The target was an ABM domain-containing protein from Neptunomonas. Its binding site combined a helical surface with a stretch of strand and an adjoining loop, and the binder was a 115-residue nanobody.

Target sequence: MTGVVEVVTFRLAEGFTEMDVAKTCEGINTLLETQAGFQYRSQSHDGKGNWFDIIYWENMQAAHAGSAVFMEHPAGKALCTLIDENTCVVRHMPVLTSTMACEASNQSA

Starting nanobody: QVQLVESGGGLVQAGGSLRLSCAASGFTFSSRNMYWYRQAPGKEREWVAAIESDGITKEYADSVKGRFTISRDNAKNTVYLQMNSLKPEDTAVYYCYVDLNGGYWGQGTQVTVSA

Folding the sequences together gives this model.
């Protein structure tokens, strides 16, 4: 499996909160679901002001095409305006191995 | 204000080479990934190459692998695209791109490869 993981880490610009970020999620998820090669997104924070946006793509071409669309789209711009750009780091890395927790769907009782 | 200015385009015969440059200003260049895209007439803009801020991690579209090389000089705030073994299908406007908030594109430089 030769997928790509995009890892974005950032802090919020002064004056913005977790609630502001939450308002951007539906629009971004809707946009990403339309992008060829999009697989999965999770967004989290550590409770100390550090945010982590992790996105899986089928390949590098899909990741870069999706990123360009995201940055130009109103849904993507809504999140970008909340970010302290001096703290934003983006990495793209080949996925070397991955495992899905299919056992989570095998519920007891 | 973020500015990206591409140069080095022109007319070249198939099999030839060109080196594109993109001078960047208005942001901390050394902390950002840089990208080349291109757009042929009547087609959507397509990704060509990427180089991460470390200057080491590089990726290429399949259509240009082995022929194009992306590089950067953080002291000069400049990203380069060395294009070798050019083909007529490489004819396009080439754009420099940075993934800052809102995304920023250069004005583009025309590359024309004649048969």
């Amino acid at each position: 499996m030769t997928g790509v993981v995009e890892v974005v880490t950032f802090r919020l610009a002064e004056g913005f909160t977790e609630m502001d970020v939450a308002k951007t999620c539906e629009g971004i998820n809707t946009l990403l679901e339309t992008q060829a090669g999009f697989q999965y997104r999770s967004q989290s924070h550590d409770g100390k002001g550090n945010w982590f946006d992790i996105i899986y793509w089928e390949n590098m071409q899909a990741a870069h095409a999706g990123s360009a669309v995201f940055m130009e789209h109103p849904a993507g711009k809504a999140l970008c305006t909340l970010i302290d750009e001096n703290t934003c780091v983006v990495r793209h890395m080949p996925v070397l191995t991955s495992t899905m927790a299919c056992e989570a769907s095998n519920q007891s009782a | 204000q973020v500015q990206l200015v591409e140069s080095g385009g022109g007319l070249v015969q198939a099999g030839g080479s060109l080196r594109l440059s993109c001078a960047a200003s208005g942001f901390t260049f050394s902390s950002r990934n840089m990208y080349w895209y291109r757009q042929a007439p009547g087609k959507e803009r397509e990704w060509v190459a990427a180089i991460e801020s470390d200057g080491i991690t590089k990726e290429y579209a399949d259509s240009v692998k082995g022929r194009f090389t992306i590089s950067r000089d953080n002291a000069k705030n400049t990203v380069y695209l060395q294009m070798n073994s050019l083909k007529p299908e490489d004819t396009a406007v080439y754009y420099c791109y940075v993934d800052l908030n809102g995304g920023y594109w250069g004005q583009g430089t025309q590359v024309t490869v004649s048969a």

All structures, and each mutation's effect on binding, were computed rather than measured. Numbering runs sequentially along each chain, not by an antibody scheme, and mutations always refer to the nanobody.

The first design was R32L/A50H/N101V/G103Q. R32 in CDR1 had hydrogen-bonded to the target backbone at E85 and C88, and N101 in CDR3 at C80, while A50 and G103 grazed target H64 and M71, respectively. Predicted binding was greatly reduced. No reliable pose emerged, possibly because leucine and valine side chains cannot form those hydrogen bonds.

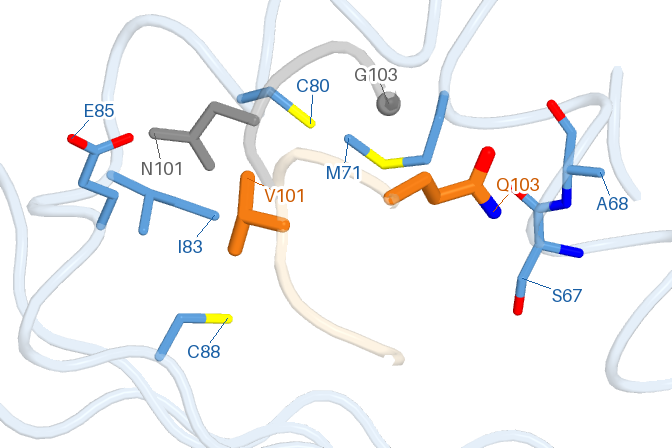
N101V and G103Q near target M71, C80 and E85, with old side chains in gray, new ones in orange and target residues in blue. The close-ups each come from a single predicted structure, whose polar contacts are dashed; the text goes by what most predictions agree on, which may be fewer bonds.

E52Y/N101Y again replaced the asparagine bonded to target C80, along with a CDR2 glutamate that brushed target R91 and H92. Predicted binding was essentially unchanged, and the starting nanobody remained the current lead. Y52 packed against R91 and bonded to the H92 backbone, whereas Y101 lay against target E85 but lost C80. Gain and loss may have cancelled.

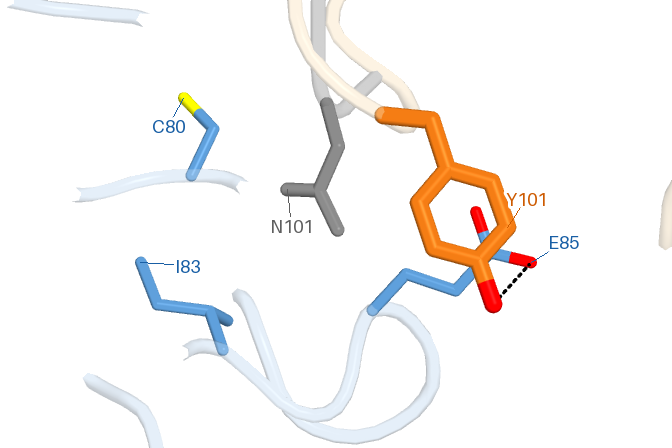
N101Y beside target C80, I83 and E85.

Next came N33F/Y35T/G102W/G103T. N33 had hydrogen-bonded to the backbone of target V90, Y35 had rested on target H64, and both glycines had skimmed target M71. The design underperformed severely in silico and could not be placed with confidence. Lost CDR1 contacts or added CDR3 bulk could each explain this.

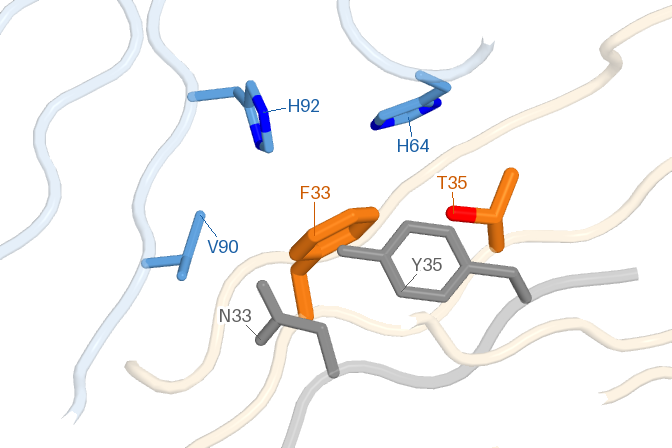
N33F and Y35T with target H64, V90 and H92.

R32Y/G103W put aromatic rings in place of the arginine bonded to target E85 and C88 and the glycine near target M71. Predicted binding fell sharply, leaving no dependable pose. Tyrosine probably could not reproduce arginine's bonds, and tryptophan may have crowded the target helix.

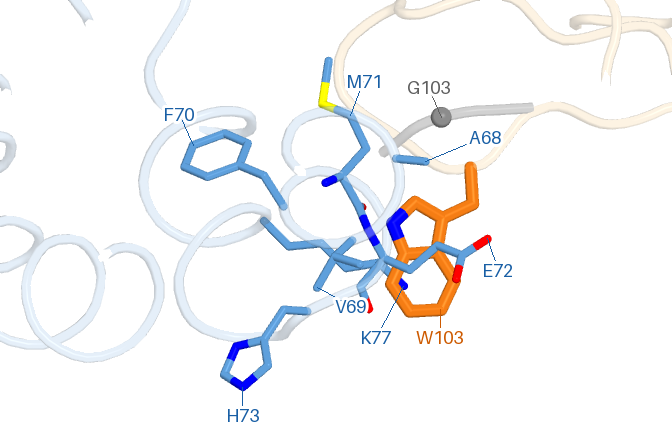
G103W laid onto the earlier design's pose, near target A68, M71 and E72.

In L100Y/N101A, the original leucine had only light contact with target M71 and E85, while the asparagine engaged target C80 and E85. The design performed on a par with the current lead in silico and was not retained. Y100 packed against E85, which A101 scarcely reached. The bond to C80 therefore appeared dispensable, or at least replaceable by packing.

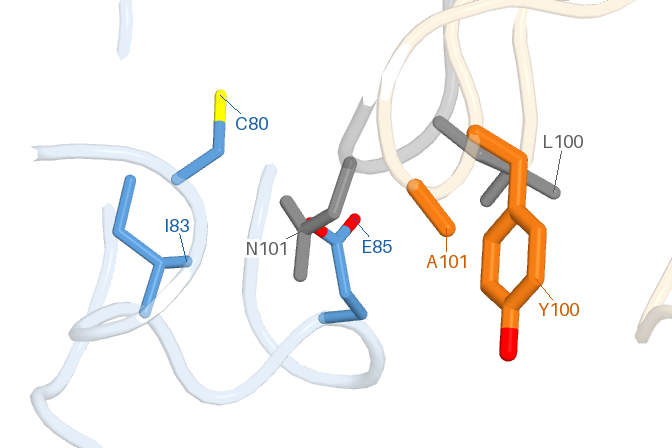
L100Y and N101A beside target C80, I83 and E85.

N33Q/L100K lengthened the amide bonded to target V90 and placed a positive charge where leucine had grazed target M71 and E85. Predicted binding was much reduced, and the pose was uncertain. Hydrogen bonds to a backbone demand precise geometry, so one extra methylene may have mattered, although the lysine could also have been responsible.

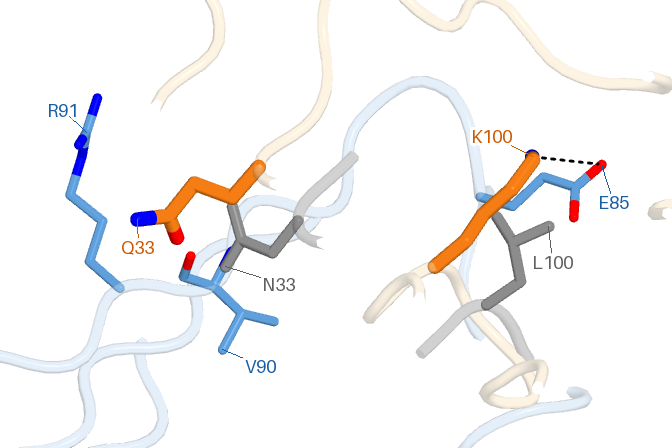
N33Q and L100K with target E85, V90 and R91.

Y35Q/G103I exchanged the ring lying on target H64 for an amide, and the glycine beside target M71 for a branched side chain. This design underperformed by a wide margin in silico. Without a trustworthy pose, lost aromatic packing and crowding near M71 remained only plausible explanations.

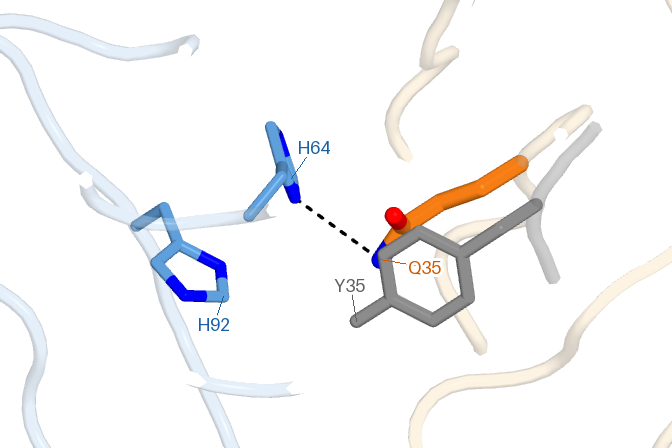
Y35Q near target H64 and H92.

R32Y/Y35K altered two CDR1 contacts, the bonds to target E85 and C88 and the packing on target H64. Predicted binding was reduced, and no convincing pose was found. Since CDR3 was untouched, the result suggested that at least one of these CDR1 residues mattered in its own right.

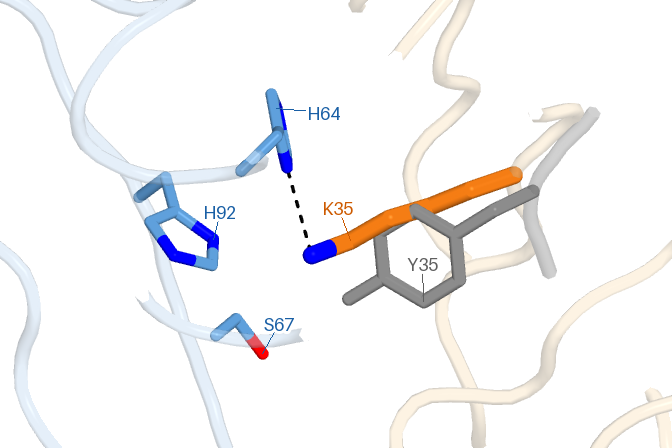
Y35K near target H64, S67 and H92.

S31L/E52Y changed a serine with no stable target contact and the glutamate at the edge of target R91 and H92. It outperformed the starting nanobody in silico and became the current lead. L31 packed against target N86, and Y52 again lay on R91 and bonded to the H92 backbone. Both positions apparently added useful surface, this time with N101 preserved, although their contributions were not separated.

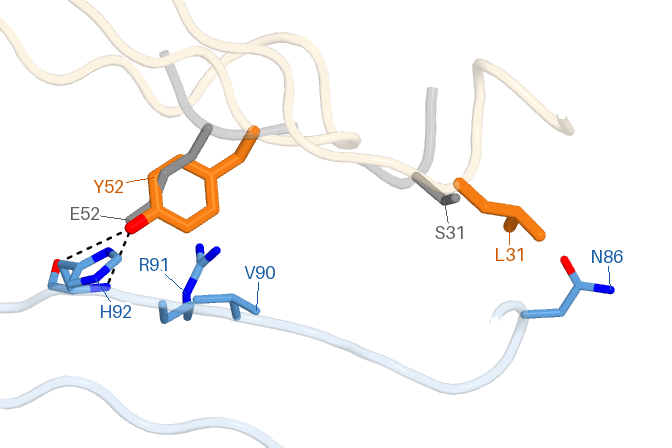
S31L and E52Y with target N86, V90, R91 and H92.

On that background, Y35F/Y52K/L100F/G103N replaced the tyrosines contacting target H64, R91 and H92, a leucine now resting on target E85, and the glycine near target M71. A large reduction in predicted binding followed, with no reliable pose. Among several possible causes, K52 would have brought a positive charge close to R91.

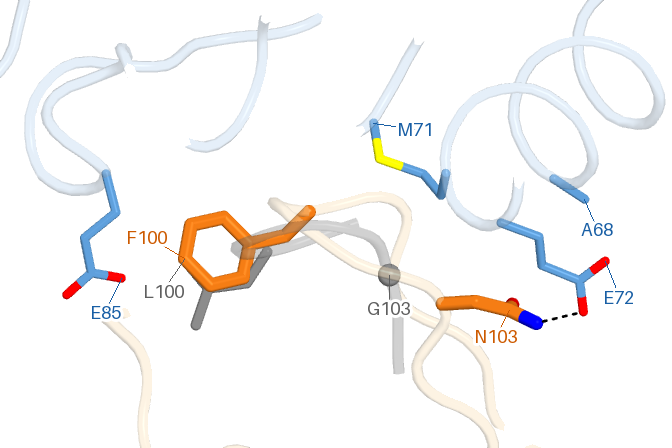
L100F and G103N near target A68, M71, E72 and E85.

Y35F/Y52F removed only two hydroxyls, from the ring on target H64 and the ring engaging target R91 and H92. Predicted binding was greatly reduced, and the complex could not be modelled confidently. At least one hydroxyl thus seemed important. Loss of the bond from Y52 to the H92 backbone was a reasonable explanation, but a role for Y35 was not excluded.

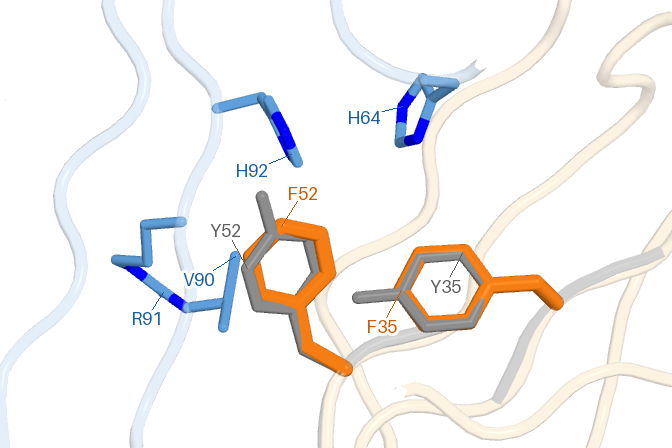
Y35F and Y52F laid onto the earlier design's pose, with target H64, R91 and H92.

R32K/T57S/G102A/G103A made four conservative changes. R32 had bonded to the target backbone at E85 and C88, T57 had brushed target R91, and both glycines had lightly touched target M71. Predicted binding improved, making this the current lead. K32 kept only the E85 bond, S57 hydrogen-bonded to R91, and A103 packed against target M71 and E72. A102 stayed peripheral, and N101 lost its packing on E85. The new contacts presumably outweighed the losses, though no single mutation could be credited.

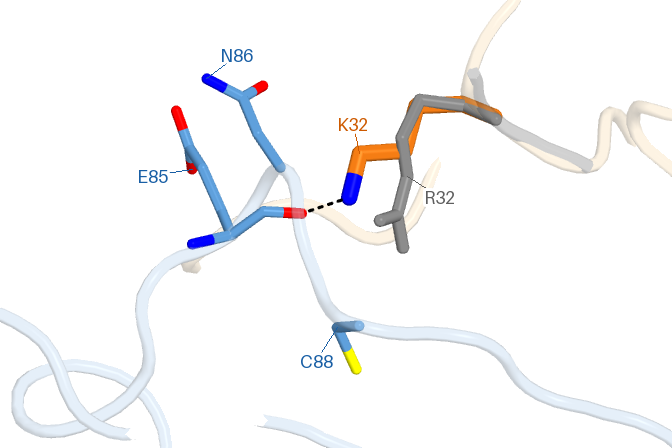
R32K beside target E85, N86 and C88.

D99K/N101G reversed the charge of a CDR3 aspartate lying on target M71 and truncated N101, whose backbone now bonded to target E85. The design markedly underperformed the current lead in silico. K99 retained the M71 contact and bonded to target S67, but G101 made only glancing contacts and nanobody W105 lost its packing on target A68. Altered charge or a more flexible loop may have contributed.

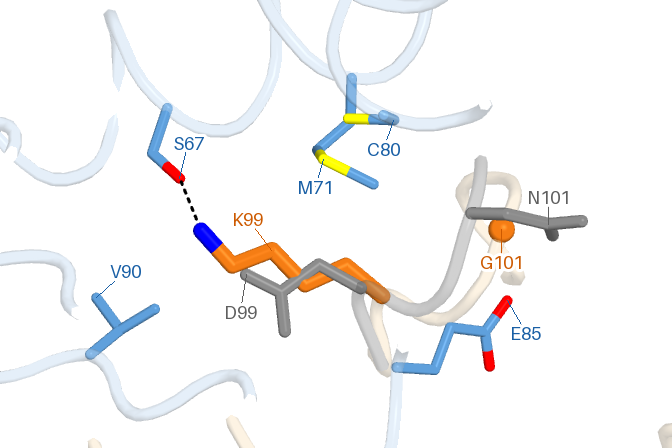
D99K and N101G with target S67, M71, C80 and E85.

D99E/A103G lengthened the same aspartate on target M71 and restored glycine where alanine had packed against target M71 and E72. Predicted binding was improved, and both mutations were carried forward. E99 bonded to target S67 while staying on M71, G103 made little contact, and nanobody Y52 gained another bond to target H92. Lysine had also reached S67, so that bond alone did not explain the outcome; extra reach with the negative charge preserved may have helped.

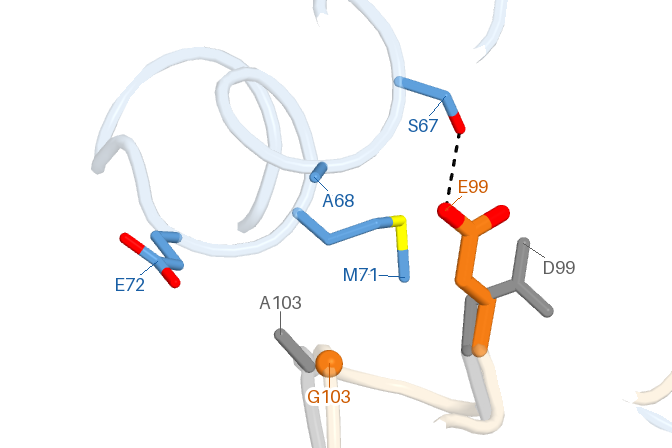
D99E and A103G near target S67, A68, M71 and E72.

L31Y/N33I/Y97E/N101G changed the leucine on target N86, the asparagine bonded to target V90, a tyrosine on target A68, and the now loosely engaged N101. Predicted binding dropped steeply, and no credible pose remained. Isoleucine cannot supply the side-chain bond to V90, and glutamate was probably a poor partner for the nonpolar A68.

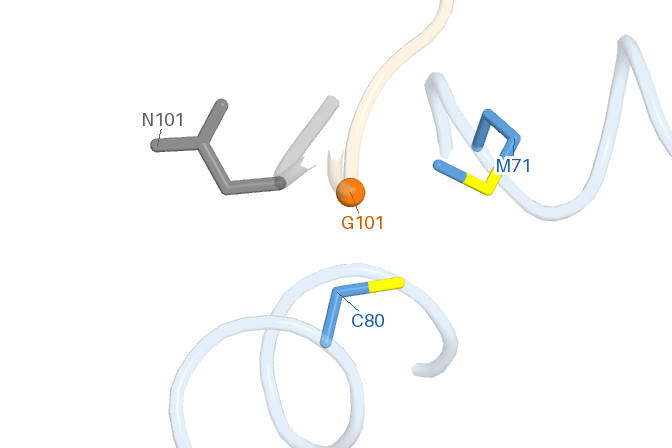
N101G laid onto the earlier design's pose, near target M71 and C80.

Y52Q/Y97T replaced the ring on target R91 and H92 and the ring on target A68 with smaller polar groups. The design underperformed heavily in silico. Neither new residue held a stable contact, nanobody S57 lost R91, and E99 moved from target S67 and M71 to target V90. New interactions, including a salt bridge from nanobody R45 to target E72, apparently could not compensate for the missing rings.

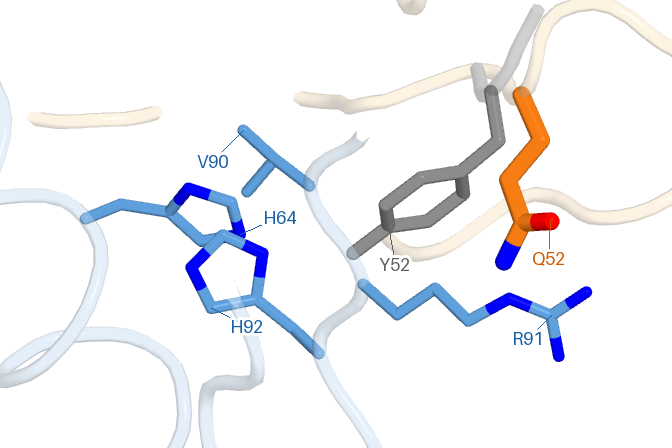
Y52Q with target H64, V90, R91 and H92.

The best design overall carried S31L/R32K/E52Y/T57S/D99E/G102A. It far outperformed the starting nanobody in silico, and its interface was predicted with confidence.

Final nanobody: QVQLVESGGGLVQAGGSLRLSCAASGFTFSLKNMYWYRQAPGKEREWVAAIYSDGISKEYADSVKGRFTISRDNAKNTVYLQMNSLKPEDTAVYYCYVELNAGYWGQGTQVTVSA

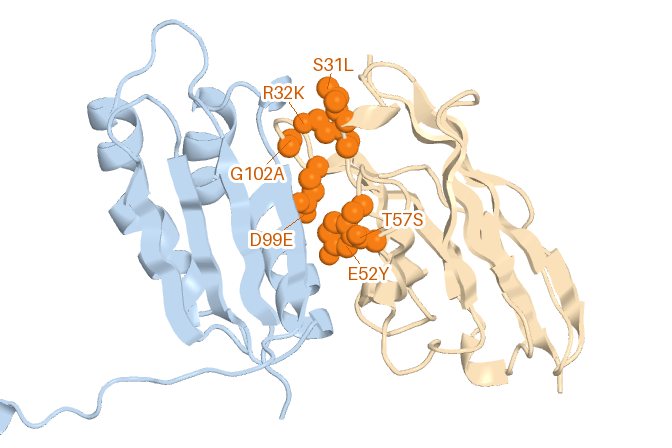
The final complex, with the target in pale blue, the nanobody in pale orange and side chains that differ from the start as orange spheres.

Along the target's strand, the predictions favored a nanobody with asparagine at 33 for the V90 backbone and tyrosine at 52 for both packing and hydrogen bonding at R91 and H92. Nanobody S57 and a salt bridge from D54 also engaged target R91. Nearby, the preferred designs had leucine at 31 against target N86 and lysine or arginine at 32 for the backbone of target E85.

On the helical surface, the favored nanobody placed aromatic Y35, Y37, W47 and Y97 over target M60, Q61, H64 and A68, with glutamate at 99 reaching target S67 and M71, and W105 bonding to target E72. Position 101 tolerated tyrosine or alanine, although both designs with glycine there fared poorly. The predictions disfavored replacing N33, Y35, Y52 or Y97, removing the positive charge at 32, or putting anything larger than alanine at 103, with the caveat that each of these changes was tested only alongside others.